# Side-chain substitutions in a minibinder against a bacterial Activator of Hsp90 ATPase homologue domain

The surface covered by the binder consisted of helices and adjoining loops, together with the C-terminal end of the target chain. It offered hydrophobic side chains, exposed backbone and charges of both signs. The target was a bacterial Activator of Hsp90 ATPase homologue 1/2-like C-terminal domain-containing protein, and the starting design was a 63-residue minibinder. Nothing was assayed; all structures and effects on binding were computational predictions.

Target sequence: MARATEGEGAGSPGRLCITRIFDAPRELVWRAWTRPEMLIAWYGPPDWPAIHIEQDLSPGGRWRACLRSPADGRVLWQGGRYCEVVPPEKLVFTFKWESDDHEDGAPVDTLVTVLLRELPGGRTRMDFLQTGLKSETSVGGHRHGWTTSFDRLEHWLHADG

Starting binder sequence: MTEEERRRLAMGRVYRRVFRRARGRIPADSSEEEILEFAIEHPEYLTPEQVEDARELYERLRR

Co-folded model of the target and the binder:
């Protein structure tokens, strides 16, 4: 069973790239990332949705999210700081698990870059990059978590109510 | 759910509907007041419940 993709060479370990195309205007996708009242609706995988968001979008501003498992009520905190905020196209922030070691070993700071580009037909391309992850296992876990979170984002963006 | 949480979710839904319909006519850095004014001026973008939500939210901002 070969889940591994190729192209992983010697470069920086722990690199994750995800590209998504949404049928939604870039301004809405931007606000879905940068307004707590929207972020709370989609952030986190379905088995660990966010129940609390703090965001200060200025450069250097802090963000935090509390994710809660509906299955057992456990909570996990994550957070970081915004490095670049260029509306409506670029968001760069640090990411680290805070209170409990969700992964093997100590939490590490990682860097997330979100780029938004307009596409024909009023759609949006989102390029998501996370670097500094501590292992291929961590990359796999984060890929799954972000992918399922972005499925929630897509659902939210397309909902009719 | 608290009243503040309810208002916050309603705001998000109004924004979602308006930005989907306006398609670039609202700058990304628009204030809450500007977005709600646009929404109220374009009730055809919203459900009837969302029109009422937008008006209530707008009134509260102006207090």

The binder's first helix lay against target Leu28, Met38 and Trp156, while the following loop and the start of the second helix met target Arg31 and Arg35. Each variant was made from, and compared with, the best design so far, termed the incumbent.

## R20P and S30Y

Together, R20P and S30Y were predicted to make a looser binder than the starting design, which was retained. Binder Arg20, in the first helix, had hydrogen-bonded to the backbone of target Asp23 and Leu157 and rested on Leu28, while the backbone of loop residue Ser30 had bonded to target Arg31. The variant could not be placed reliably. Proline may have disturbed the helix, but its effect could not be separated from that of the tyrosine.

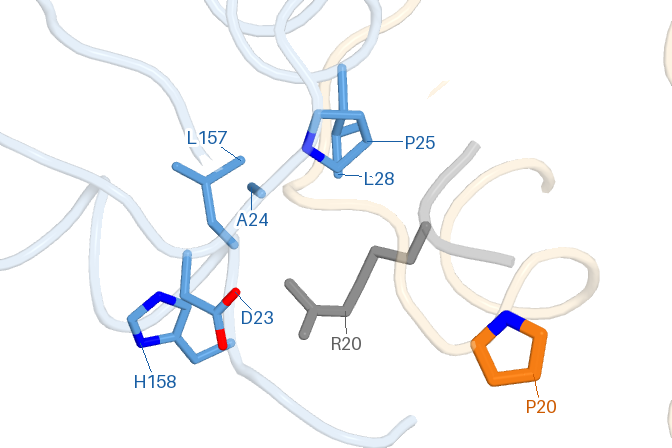
R20P, with the variant superposed on the earlier pose, showing the old side chain in gray, the new one in orange and target residues including Asp23, Leu28 and Leu157 in blue. These views use one predicted model apiece and draw its polar contacts as dashes; the text counts only contacts that most of the models share.

## Y15Q

For the binder carrying Y15Q, predicted association was favored over the starting design, and this variant became the incumbent. Tyr15, in the first helix, had packed against target Met38. Gln15 kept that contact and added hydrogen bonds to target Arg31 and Glu37, plausibly because an amide can both accept and donate them. In the binder's loop, Ala28 moved from target Pro88 to Glu27 and Trp30.

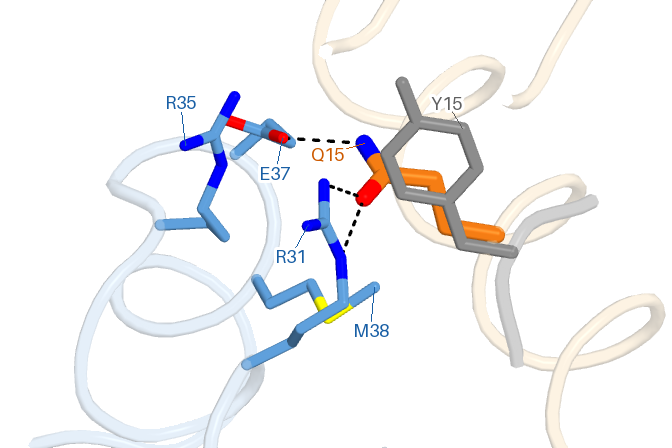
Y15Q beside target Arg31, Arg35, Glu37 and Met38.

## Q15S

Next to the incumbent, the Q15S variant was predicted to bind worse, so Gln15 stayed. Serine only grazed target Met38 and lacked the hydrogen bonds to Arg31 and Glu37. Although polar, it was probably too short to reach these partners.

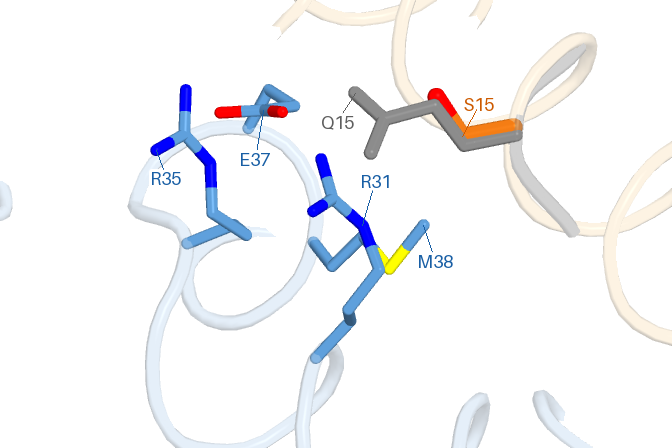
Q15S with target Arg31, Arg35, Glu37 and Met38.

## R16G

R16G made the binder far looser in the prediction and was discarded. Arg16, in the first helix, had lain against target Leu28 and Trp156 and hydrogen-bonded to the backbone of Trp156 and Gly161. With glycine, no dependable binding arrangement emerged. Loss of the side chain and glycine's low helix propensity may both have contributed.

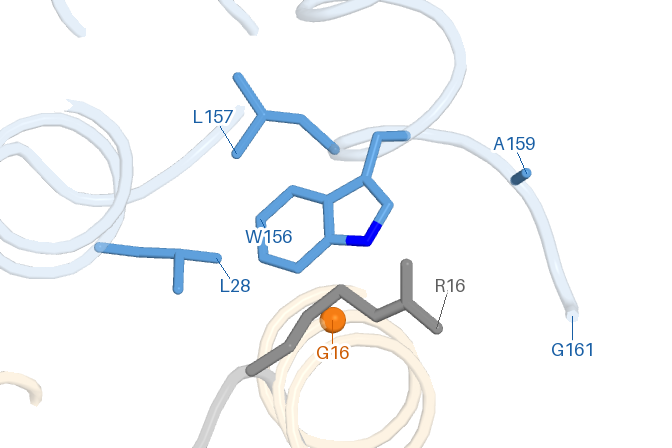
R16G near target Leu28, Trp156 and Gly161.

## Q15F

With Q15F, modelled association was about on par with the incumbent, which kept Gln15. Phenylalanine gave up the hydrogen bonds and packed against target Glu37 and Met38. Elsewhere, binder Phe19 traded target Glu27 for Met38, and the backbones of binder Gly24 and Ile26 bonded to target Glu27 and Arg31, respectively. Binder Arg16 lost its bond to target Gly161, as did Arg20 to target Asp23. These gains and losses may have offset one another.

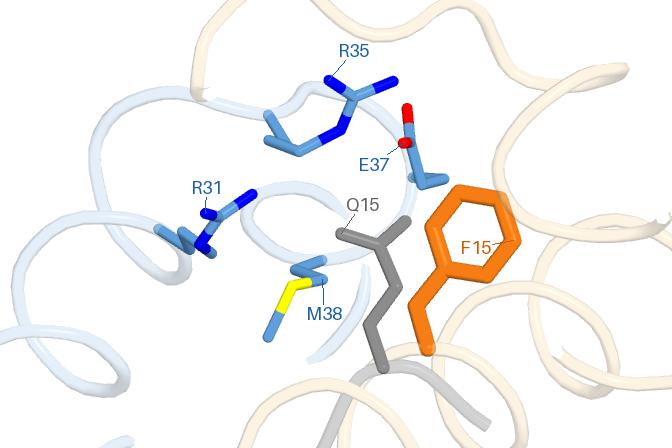
Q15F alongside target Arg31, Glu37 and Met38.

## R16L

The R16L variant was predicted to bind far worse than the incumbent and was not kept. Its position on the target was uncertain, so no new contacts could be assigned. Leucine is hydrophobic and suits a helix, but cannot reproduce arginine's hydrogen bonds to the backbone of target Trp156 and Gly161, suggesting that this site needed polar reach as well as packing.

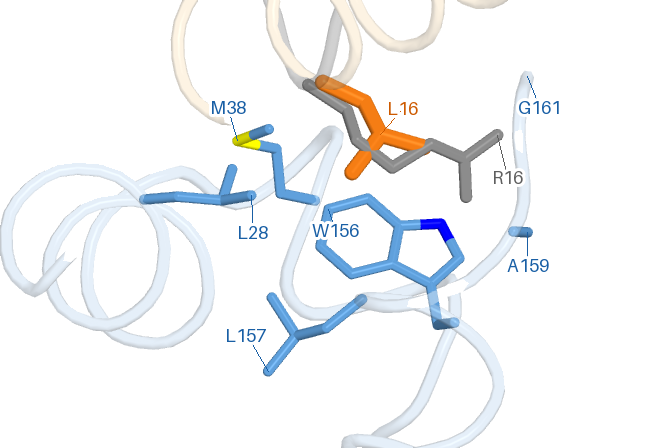
R16L near target Leu28, Met38, Trp156 and Gly161.

## R20S

R20S was expected to loosen binding, and the incumbent stood. Ser20 scarcely reached target Leu28 and lacked arginine's bonds to the Asp23 and Leu157 backbone. Binder Arg16 lost its bond to target Gly161 and Ala28 left target Trp30, although binder Arg8 and Arg23 gained packing with target Ile40 and Gly122, respectively. This single substitution suggested that Arg20 mattered independently of any helix disruption by proline.

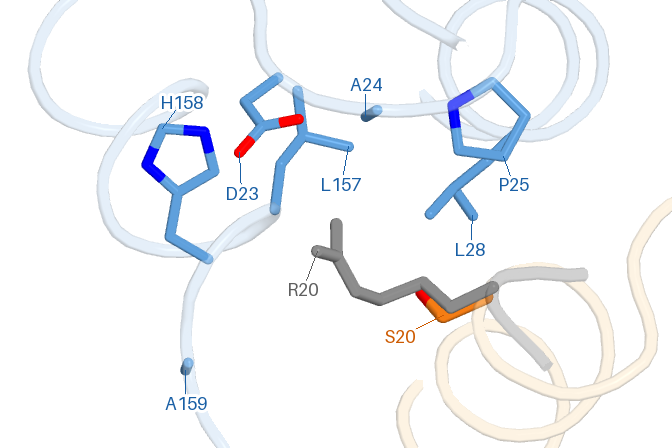
R20S with target Asp23, Leu28 and Leu157.

## D29L and Q50L

For the binder carrying D29L and Q50L, computed association roughly matched the incumbent, and neither was carried forward. Loop residue Asp29 had only brushed target Arg31 and Pro87, whereas Leu29 bonded to Arg31 through its backbone. In the third helix, Leu50 lost the bond that glutamine had made to the target Gly161 backbone. Binder Gln15 gained a bond to target Arg35, while Ala28 lost its contacts with target Glu27, Trp30 and Arg31. The exchange appeared to bring no net benefit.

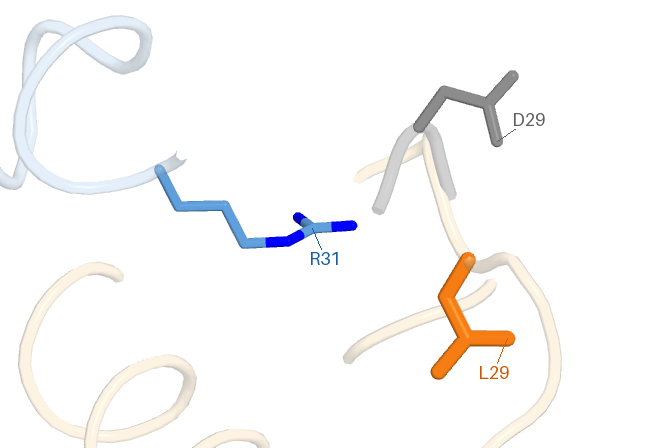
D29L beside target Arg31, with the old binder superposed on the new pose.

## F19G

Compared with the incumbent, the F19G variant bound far worse in the model and was dropped. Phe19, in the first helix, had packed against target Glu27, Leu28 and Arg31, and without it the binder had no reliable placement. The ring probably covered the leucine and the nonpolar stems of its charged neighbors, and glycine may also have weakened the helix.

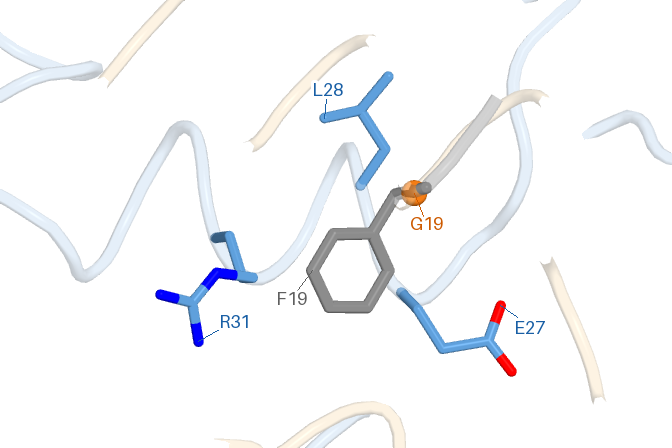
F19G near target Glu27, Leu28 and Arg31, with the variant superposed on the earlier pose.

## Q15L

Q15L was predicted to give a much looser binder, and Gln15 was again retained. Leucine preserved packing against target Met38 but lost the bonds to Arg31 and Glu37. Binder Arg20 gained contact with target His158, and Ala28 lost target Trp30. Missing hydrogen bonds could not be the whole explanation, because phenylalanine had been tolerated. Engagement of Glu37, shared by glutamine and phenylalanine, may have mattered, although the contacts did not explain the size of the loss.

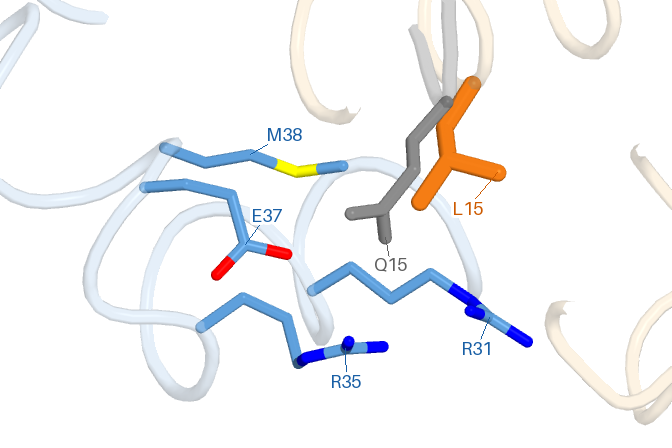
Q15L beside target Arg31, Glu37 and Met38.

## G12A and F19Y

With G12A and F19Y, predicted association was strongly favored over the incumbent, and both first-helix substitutions were carried forward. Gly12 had made only marginal contact with target Glu37, Met38 and Trp156, whereas Ala12 packed against Glu37. Tyr19 kept the same target partners as phenylalanine, namely Glu27, Leu28 and Arg31, and binder Arg13 gained contact with target Gly161. Alanine may have filled a small gap and steadied the helix, and tyrosine's hydroxyl may have suited the charged surroundings, but neither substitution was tested alone.

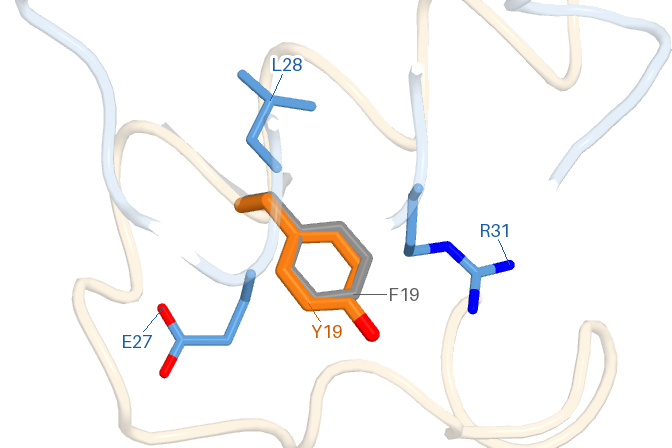
F19Y with target Glu27, Leu28 and Arg31.

## D29G

Next to the new incumbent, the D29G variant was predicted to bind worse and was set aside. Asp29 now rested on target Pro87, a contact that glycine replaced with a backbone bond to Glu27. Binder Gln15 gained a bond to target Arg35, and Arg16 gained contacts with target Leu157 and Ala159. However, Ala12 and Gln15 lost their interactions with target Glu37, and Arg17 lost its bond to the target Asp160 backbone. A more flexible loop may have let the interface shift.

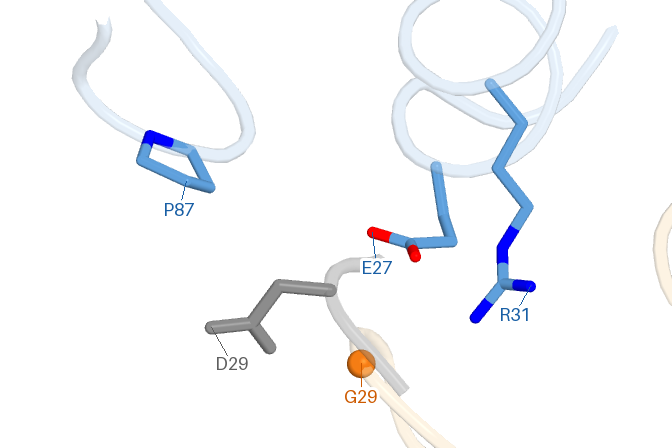
D29G near target Glu27, Arg31 and Pro87.

## S30D

S30D made the modelled binding far looser, so Ser30 remained. The backbone of this loop residue had hydrogen-bonded to target Arg31, whereas Asp30 made no persistent contact with the target. Because aspartate has the same backbone groups, the effect was probably indirect, perhaps through a change in loop shape caused by added negative charge beside binder Asp29 and Glu32.

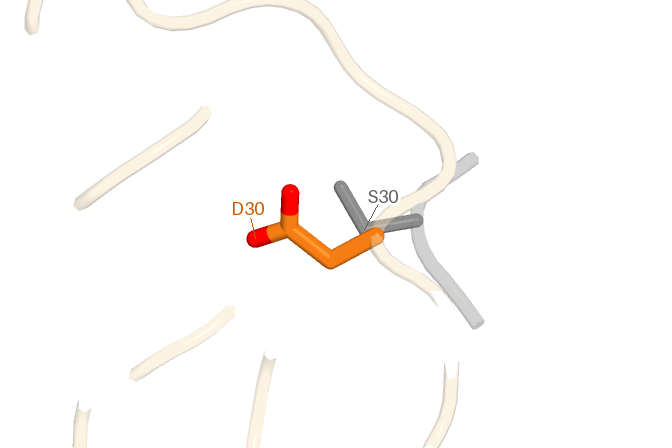
S30D, with the old binder superposed on the new pose and no target residue near enough to be drawn.

## E32N

For the binder carrying E32N, computed association was favored, and this variant replaced the incumbent. Glu32, in the second helix, had formed a salt bridge with target Arg35 but lay close to the like-charged target Glu37. Asn32 hydrogen-bonded to Arg31, Arg35 and Glu37, so the neutral amide likely relieved repulsion while engaging both kinds of charge. Binder Met11 also gained packing against Glu37, and Arg16 bonded to the target Ala159 backbone.

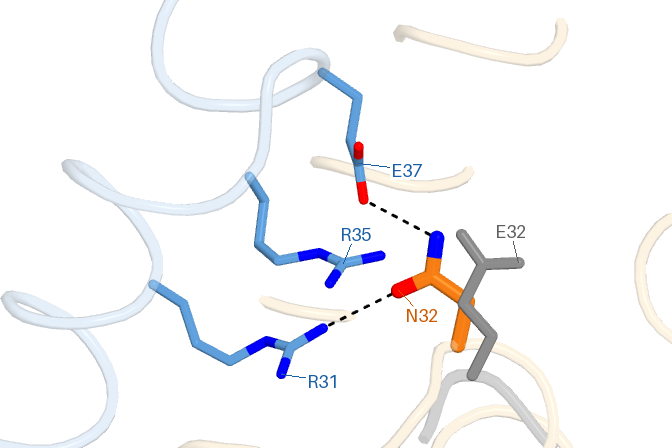
E32N beside target Arg31, Arg35 and Glu37.

## D29S

The D29S variant was predicted to bind about as well as the incumbent, which kept Asp29. Aspartate had packed against target Pro87, while serine only skimmed Pro87 and Arg31. Neither that packing nor the charge therefore seemed essential, consistent with flexibility having been the problem with glycine.

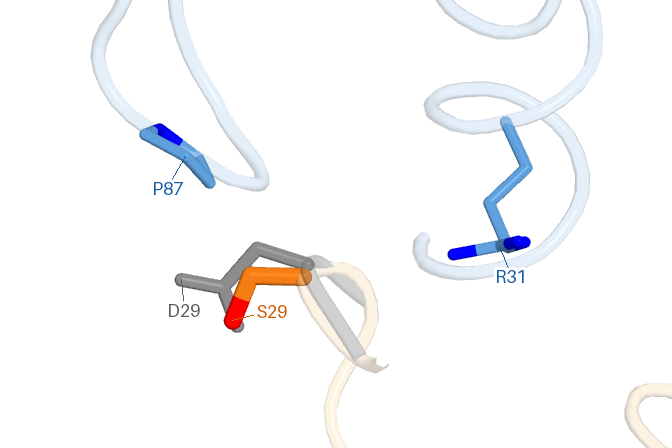
D29S with target Arg31 and Pro87.

## R21K and A28S

R21K with A28S was expected to yield a looser binder, and neither was adopted. Arg21, in the first helix, had formed a salt bridge with target Asp160, but lysine held no lasting contact despite its equal charge. In the loop, Ser28 retained alanine's contacts with target Glu27, Trp30 and Arg31 but lost Pro88. Binder Arg13 also disengaged from target Gly161, and Arg16 from target Ala159. Either substitution, or both, could have been responsible.

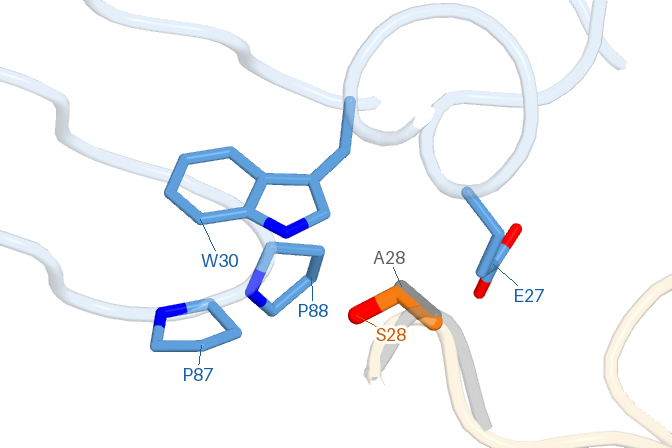
A28S near target Glu27, Trp30, Pro87 and Pro88.

## R17G and N32S

With R17G and N32S, predicted association was disfavored, and the incumbent was unchanged. Glycine removed the salt bridge, packing and hydrogen bond between first-helix Arg17 and target Asp160. Ser32 lost asparagine's hydrogen bonds and merely grazed target Arg35. Binder Met11 left target Glu37, and Arg20 exchanged its contacts with target Asp23 and Leu28 for a bond to the Ala159 backbone. Both substituted sites lost interactions, so the cost could not be apportioned.

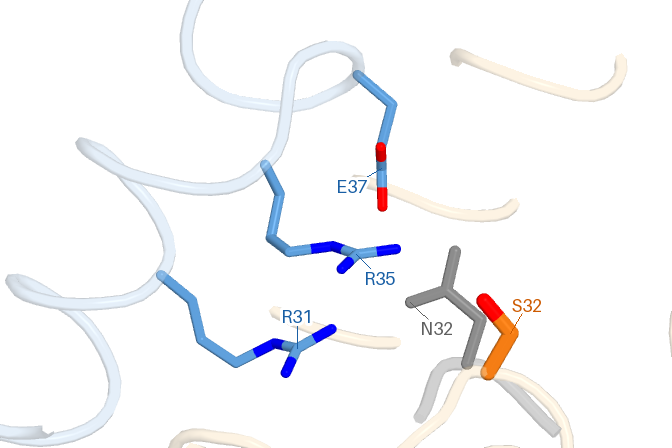
N32S alongside target Arg31, Arg35 and Glu37.

## R16L in the Ala12, Tyr19 and Asn32 background

Relative to this later incumbent, the R16L variant was predicted to bind worse, and Arg16 was kept. This time leucine had a defined position, packed against target Leu28, Met38 and Trp156, but lacked arginine's bonds to the backbone of Trp156, Ala159 and Gly161. The penalty was smaller than before, possibly because the rest of the interface now held the binder in place.

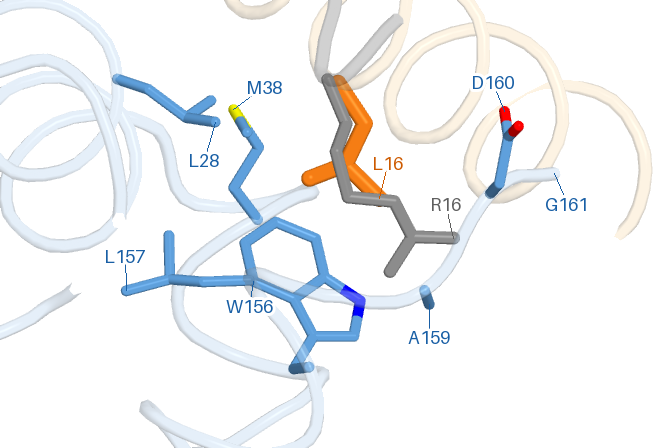
R16L with target Leu28, Met38, Trp156, Ala159 and Gly161.

## The design carrying G12A, Y15Q, F19Y and E32N

The best design overall combined G12A, Y15Q, F19Y and E32N. It was predicted to bind far better than the starting design, and its interface was modelled with confidence.

Final binder sequence: MTEEERRRLAMARVQRRVYRRARGRIPADSSNEEILEFAIEHPEYLTPEQVEDARELYERLRR

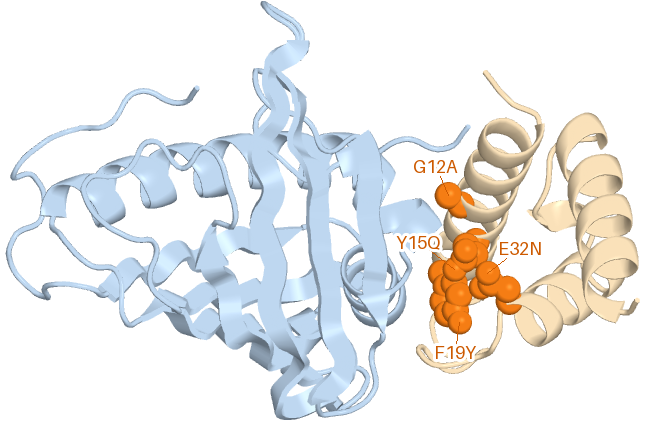
The whole final complex, with the target in pale blue, the binder in pale orange and the side chains that differ from the start as orange spheres.

## What the predictions favored at this surface

The predictions favored a first helix anchored by Arg16, an aromatic residue at position 19 and Arg20. Both arginines combined packing around target Leu28 with hydrogen bonds to exposed target backbone, and every replacement tried was disfavored. Binder Arg17 and Arg21 paired with target Asp160, although each was changed only alongside another residue. Likewise, Ala12 and Tyr19 were supported only as a pair.

At the mixed charges of target Arg31, Arg35 and Glu37, the models favored neutral amides, with glutamine at binder position 15 and asparagine at 32. Phenylalanine was a comparable alternative at 15, whereas tyrosine, serine and especially leucine were poorer, as was glutamate at 32. In the loop, position 29 tolerated serine, but the predictions argued against glycine there and strongly against aspartate at 30. Overall, they favored long arginines directed at target backbone, an aromatic ring over Leu28, and uncharged hydrogen-bonding groups where opposite target charges lay side by side.